User: How can a minibinder grip a surface where leucine and phenylalanine lie among lysines, arginines and the backbone of a loop? The target is a bacterial ferric uptake regulation protein.

Target sequence: MQETMDRFRDAFKGAGLKLTHQRLEIYQALAEAKDHPSAEMIFSRVRRRLPTISLDTVYRTIGTFERHGLLIRIPAFDDQGRFDADLSDHHHYVCDRCRGIMDFFWAGFNGLEPPPEARRWGRVDRVNVVVRGICRGCLGLAEPVS

Starting binder: SKEFEELIKKLMGMSEEERKKYLRENYEEVKKIFYKYNDGEPLPPPIEEFVEFVLLVVMYEAN

Co-folded model of the target and the binder:
Amino acid sequence: MQETMDRFRDAFKGAGLKLTHQRLEIYQALAEAKDHPSAEMIFSRVRRRLPTISLDTVYRTIGTFERHGLLIRIPAFDDQGRFDADLSDHHHYVCDRCRGIMDFFWAGFNGLEPPPEARRWGRVDRVNVVVRGICRGCLGLAEPVS
Amino acid sequence: SKEFEELIKKLMGMSEEERKKYLRENYEEVKKIFYKYNDGEPLPPPIEEFVEFVLLVVMYEAN
Repeated sequence: MQETMDRFRDAFKGAGLKLTHQRLEIYQALAEAKDHPSAEMIFSRVRRRLPTISLDTVYRTIGTFERHGLLIRIPAFDDQGRFDADLSDHHHYVCDRCRGIMDFFWAGFNGLEPPPEARRWGRVDRVNVVVRGICRGCLGLAEPVS
Repeated sequence: SKEFEELIKKLMGMSEEERKKYLRENYEEVKKIFYKYNDGEPLPPPIEEFVEFVLLVVMYEAN
């Protein structure tokens, strides 16, 4: 609880956001999630503590977090947004069968400059990689390549 | 609001035990003040969860 509140305090203060109870509960659910939840998944999880919350409130709140840089939308699926409260430099693997999303870190990307072509269009603020496929679980494989 | 800021200043001048006692004893009045702060959205229904939320807001607004 206190550790979670410290993270919220810094993030919310930096973004200039008022700490309402609904924002606290929704952000806490996002920060604790390890499965890159959709808004609908967050709604299902927060309803236990906020029984009167609407799905629309969850959508609006997540939109507010995204606009203020507290949350990343993962470009995984067109039909449903998936979100990540971990703002550190990392990338995502997406399984097209189970729709699972996994984090990965690859130092090789962190040191590379954007392609010169991208700089001709404008300022480059961020580079993210999404690797897609069918995960080992969905393929029936036991463990990573040895 | 003026009421909210006055309440926050008042609570900041108390010890933690004094804050909890005040919030429990003045629950309905504090709830009205926090309803506006909470953008008119529902507040935690159990009094002890509400007290915990207010204490978090006090520390947040103090920093």

Expert: It has to cover nonpolar surface while finding partners for the polar groups it takes out of water. Every structure and outcome here is a computed prediction, and none comes from a binding measurement.

User: What happens in a trial of D39Y?

Expert: D39, in a binder loop, forms a salt bridge with target K18. With tyrosine there, predicted affinity decreases, so the starting design remains the current lead. The variant has no reliable pose, plausibly because a neutral ring cannot replace the charge pairing.

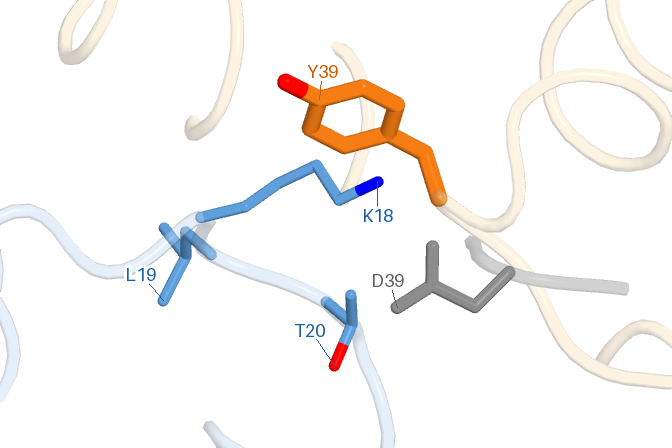
D39Y overlaid on the earlier pose, with the old side chain gray, the new one orange, and target K18, L19 and T20 blue. Throughout, dashed lines are the polar contacts of just the one model drawn; the description keeps to bonds found in a majority of the models.

User: And Y37P?

Expert: Y37, in binder helix 2, rests against target K18 and L19 and hydrogen-bonds to both. The variant is predicted to bind far worse and cannot be placed with confidence. Proline removes the ring and probably distorts the helix too.

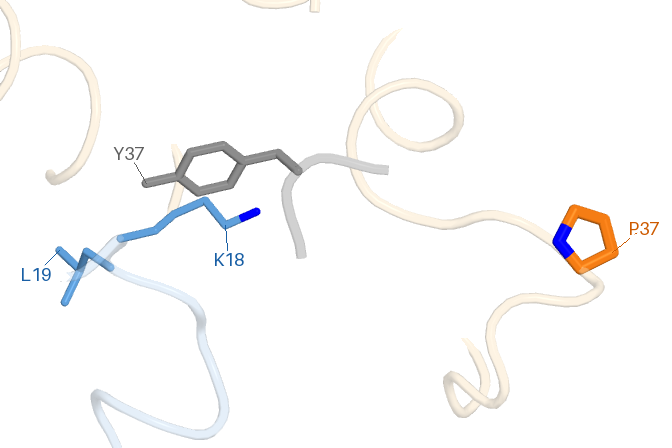
Y37P overlaid on the earlier pose beside target K18 and L19.

User: What about K36V/V51I?

Expert: K36 in binder helix 2 only grazes target K18, and V51 in helix 3 makes no lasting target contact. The pair outperforms the starting design in silico and becomes the current lead. Neither new residue holds a contact with the target, so the interface does not explain the gain, and neither mutation can be credited alone.

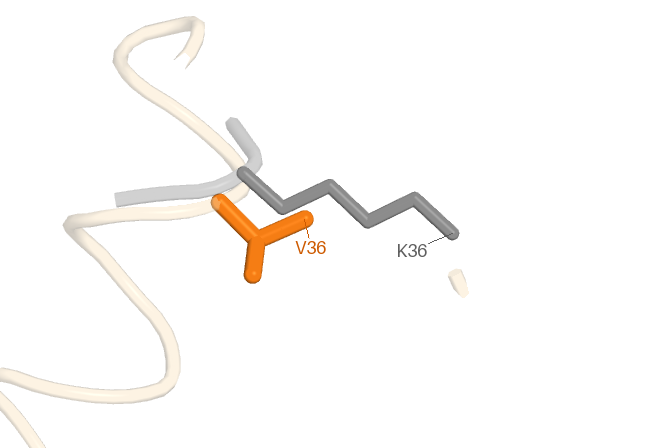
K36V, with no target residue near enough to draw.

User: How does Y37V/E41Y fare?

Expert: Binder Y37 engages target K18 and L19, while E41, in the binder's loop, leans on target Q22. Predicted affinity decreases sharply, and the pose becomes uncertain. Valine may be too short to stand in for tyrosine, though the mutation at 41 could also contribute.

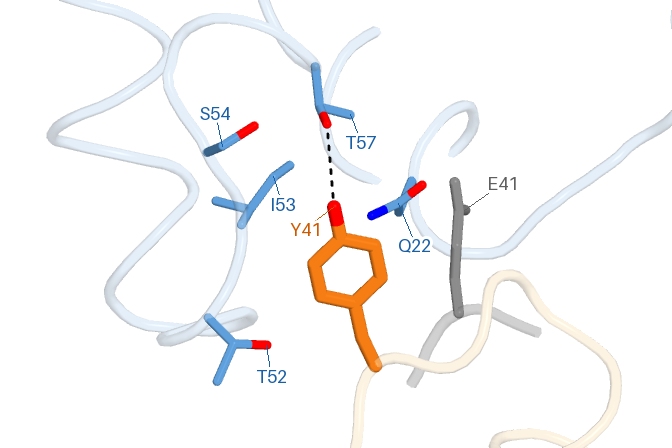
E41Y near target Q22, T52, I53, S54 and T57.

User: What does D39S do?

Expert: It replaces the aspartate paired with target K18. The variant is predicted to bind far worse than the current lead, with no dependable pose. Since small and large neutral residues both lose ground here, the negative charge is probably what matters.

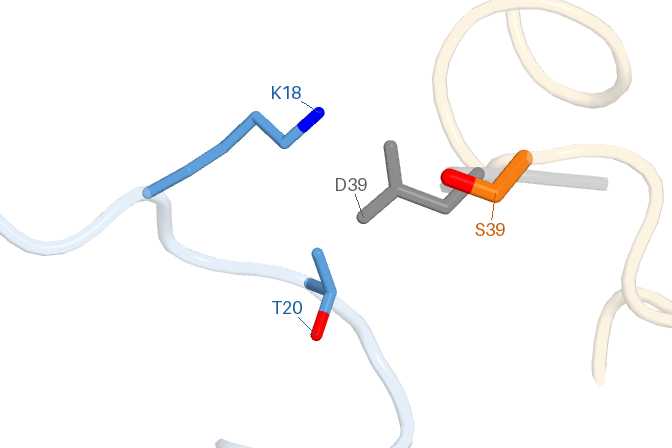
D39S overlaid on the earlier pose beside target K18 and T20.

User: And F53T/V57L?

Expert: Both sit in binder helix 3, where F53 covers target T20, H21 and L24, and V57 brushes target L19. This pair underperforms in silico, and its placement is unclear. Threonine likely cannot cover what the ring does, but the leucine's effect cannot be separated out.

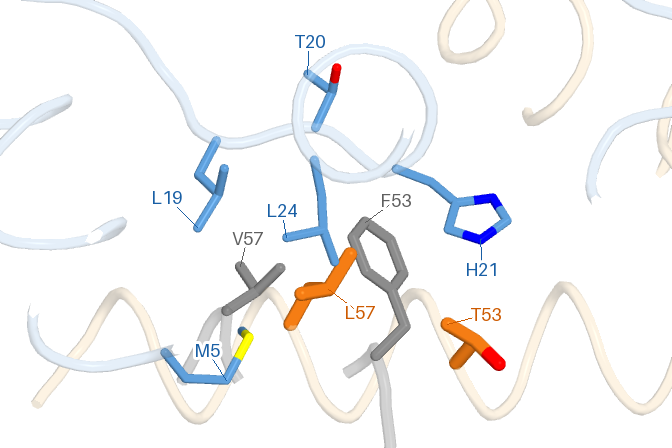
F53T/V57L with target M5, L19, T20, H21 and L24.

User: What comes of N38H?

Expert: N38, in binder helix 2, hydrogen-bonds to the backbone of target H21. Predicted affinity decreases. The histidine bonds to the backbone of target L19 instead and lies against target T20, which binder E41 now also engages. Meanwhile binder Y37 loses its packing and hydrogen bond with L19, so the new contacts seem to displace more useful ones.

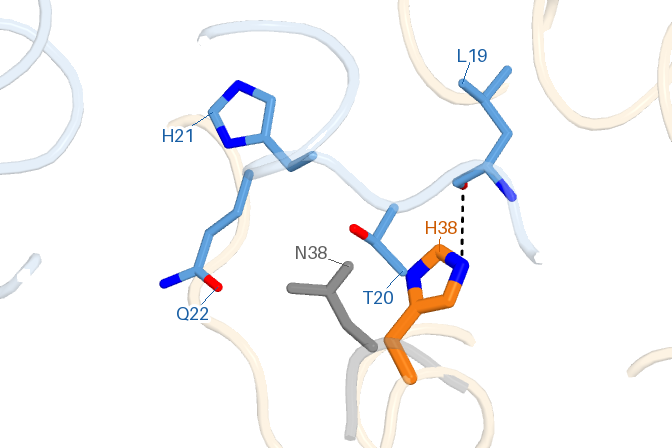
N38H beside target L19, T20, H21 and Q22.

User: How about K2R?

Expert: K2, in binder helix 1, has no persistent contact with the target. The variant is predicted to bind better, so K2R joins K36V/V51I in the current lead. The arginine has no persistent contact either, leaving the improvement unexplained.

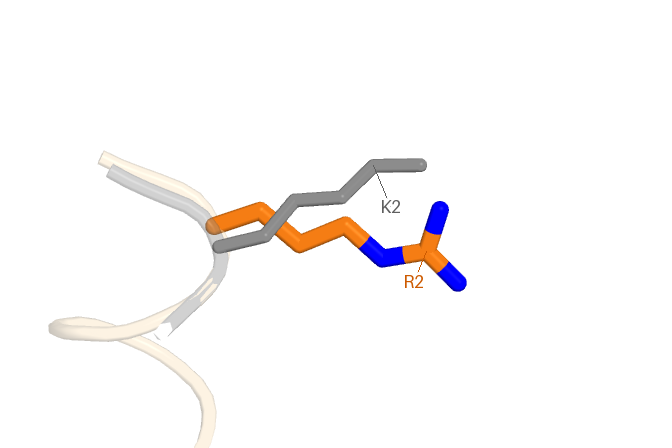
K2R, with no target residue within drawing range.

User: What happens with N38Q/Y60E?

Expert: Binder N38 bonds to the backbone of target H21. Y60, in binder helix 3, nestles among target R9, F12, K13 and L19 and hydrogen-bonds to the backbone of F12, K13 and L17. Predicted affinity decreases steeply, and no trustworthy pose emerges. Losing so well connected a ring is a likely cause, although the longer amide at 38 may share the blame.

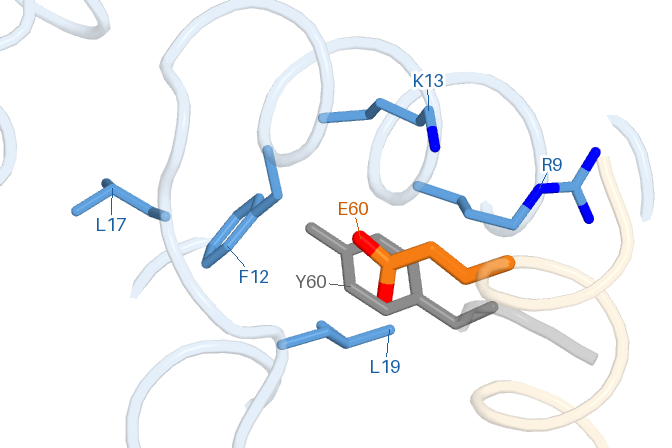
Y60E among target R9, F12, K13, L17 and L19.

User: And E61P?

Expert: E61, in binder helix 3, hydrogen-bonds through its backbone to target K13. The variant underperforms in silico by a wide margin. Proline keeps no target contact, and binder Y60 loses its own backbone bond to K13, though binder L56 gains packing against target R9. Proline probably deforms the end of the helix.

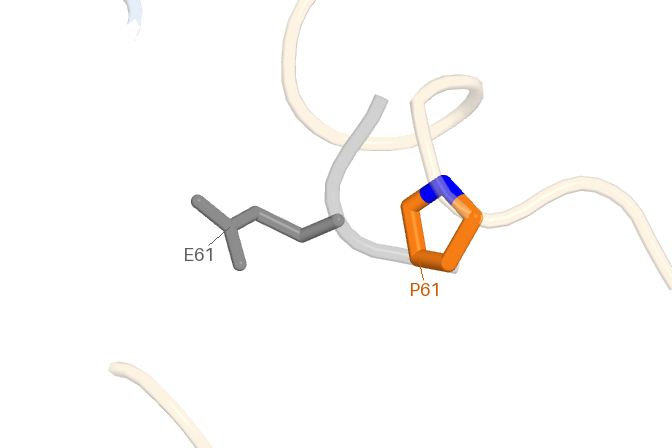
E61P, with the old binder overlaid on the new pose and no target residue close enough to draw.

User: What does N38D do?

Expert: It swaps the amide that bonds to the backbone of target H21 for a carboxylate of similar size. The variant is predicted to bind far worse and has no clear pose. Aspartate adds charge and its side chain cannot donate a hydrogen bond, either of which might spoil the fit.

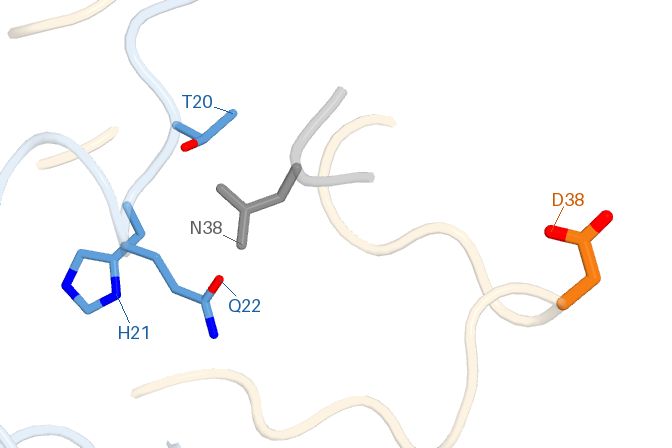
N38D overlaid on the earlier pose near target T20, H21 and Q22.

User: How does E61R fare?

Expert: In the current lead, the backbone of E61 bonds to target K13. With arginine, predicted affinity decreases. The new residue makes no stable target contact, and binder Y60 loses its bond to the backbone of target F12. A positive charge near K13 may unsettle this end of the helix.

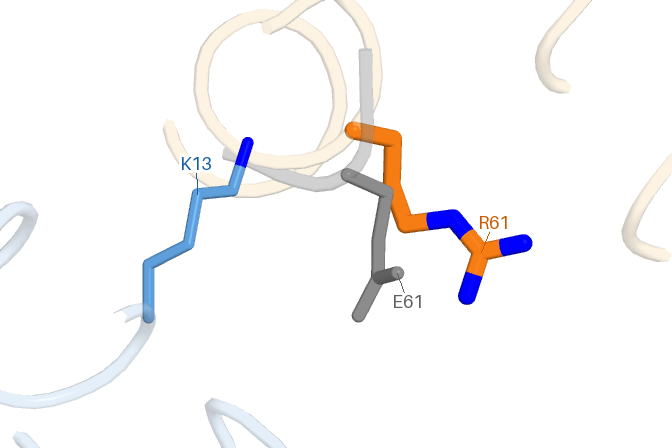
E61R beside target K13.

User: What about E49D?

Expert: E49, in binder helix 3, forms a salt bridge with the target's R49. The mutant underperforms in silico. The bridge disappears, as does the packing of binder L56 against target L19 and L24. Aspartate keeps the charge but is one carbon shorter, which suggests that reach matters.

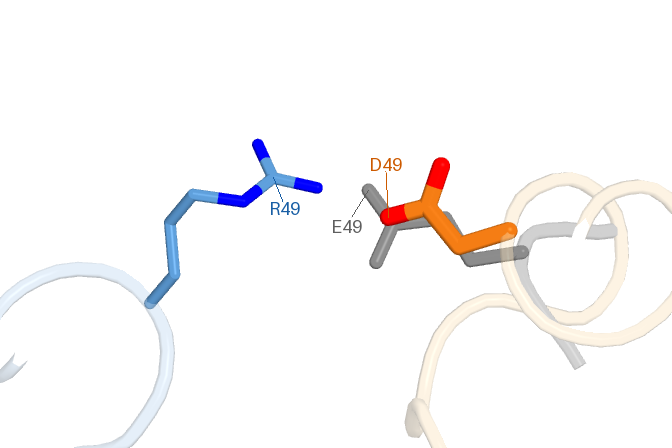
Binder mutation E49D beside target R49.

User: And Y37W/L56I?

Expert: Binder Y37 holds target K18 and L19, and L56, in binder helix 3, sits against target L19 and L24. This pair is predicted to bind far worse. Tryptophan keeps the K18 contacts but loses those with L19, while isoleucine only skims the two leucines. The missing tyrosine hydroxyl and the altered branching at 56 could both contribute.

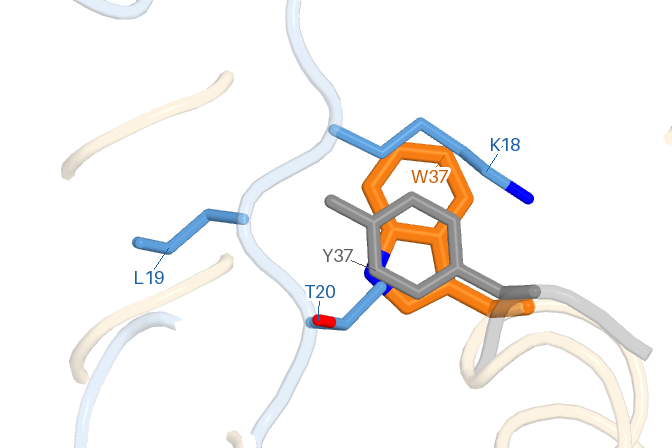
Y37W beside target K18, L19 and T20.

User: What happens with L56M?

Expert: The binder's leucine touches both target L19 and L24. Predicted affinity decreases with methionine, which retains only the L24 contact. Its flexible, unbranched chain may fill this nonpolar patch less snugly.

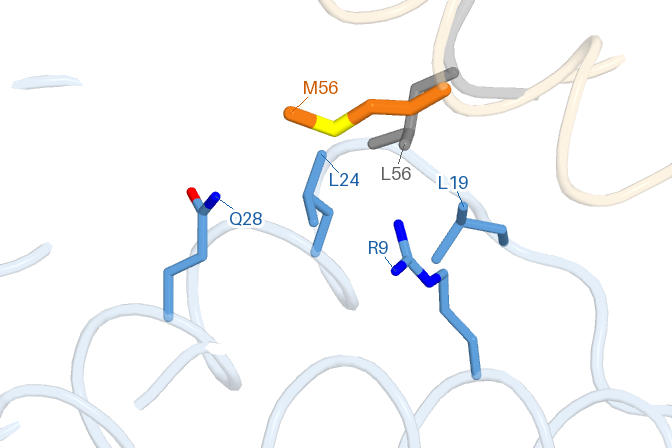
L56M among target R9, L19, L24 and Q28.

User: How about E61F?

Expert: This replaces the glutamate whose backbone bonds to target K13. Predicted affinity increases, and E61F is carried into the current lead. The phenylalanine hardly touches K13, but binder L56 and M59 now press against target R9. Binder F53 loses contact with target L24, and binder Y60 its bond to the backbone of target F12. The benefit may be indirect, through a small shift of helix 3, and the original bond at 61 appears dispensable.

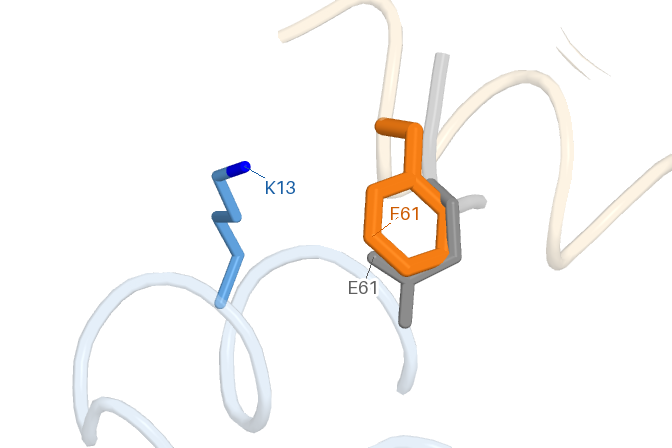
E61F beside target K13.

User: What does D39S/E49R do?

Expert: Binder D39 and E49 form salt bridges with target K18 and R49, respectively. The variant greatly underperforms the current lead in silico. Serine scarcely reaches K18, the new arginine puts positive charge near the target's R49, and binder L56 comes away from target L19 and L24. Two lost bridges and added repulsion probably account for the drop.

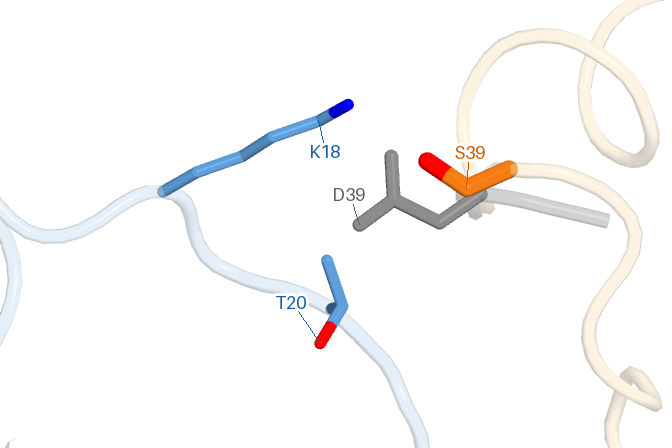
D39S near target K18 and T20.

User: Which design comes out best overall?

Expert: The one carrying K2R/K36V/V51I/E61F, which is predicted to bind far better than the starting binder and has a confidently modelled interface.

Its sequence: SREFEELIKKLMGMSEEERKKYLRENYEEVKKIFYVYNDGEPLPPPIEEFIEFVLLVVMYFAN

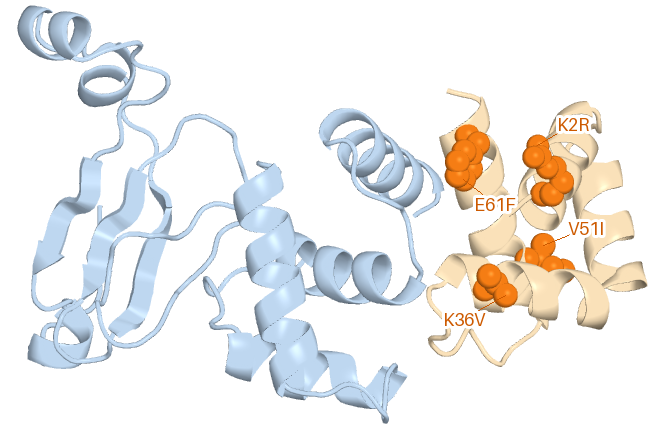
The final complex, with the target pale blue, the binder pale orange, and side chains that differ from the start as orange spheres.

User: So what does this target want from a binder?

Expert: The predictions favor tyrosines at binder positions 37 and 60, which combine ring packing with hydrogen bonds to the backbone of the target's L17 to L19 loop. They favor asparagine at 38 for the backbone of target H21, leucine at 56 against target L19 and L24, and phenylalanine at 53 over target T20 and H21. The cases for 53 and 60 rest on contacts and paired mutations only. Acidic residues complete the fit, with aspartate at 39 for target K18 and the longer glutamate at 49 for target R49.

They disfavor proline at binder positions 37 and 61, neutral replacements at 39, histidine or aspartate at 38, and positive charge facing target K13 or R49. The predicted gains all come from positions with little or no side-chain contact with the target, so the approach they favor is to keep the central contacts and vary the residues outside them.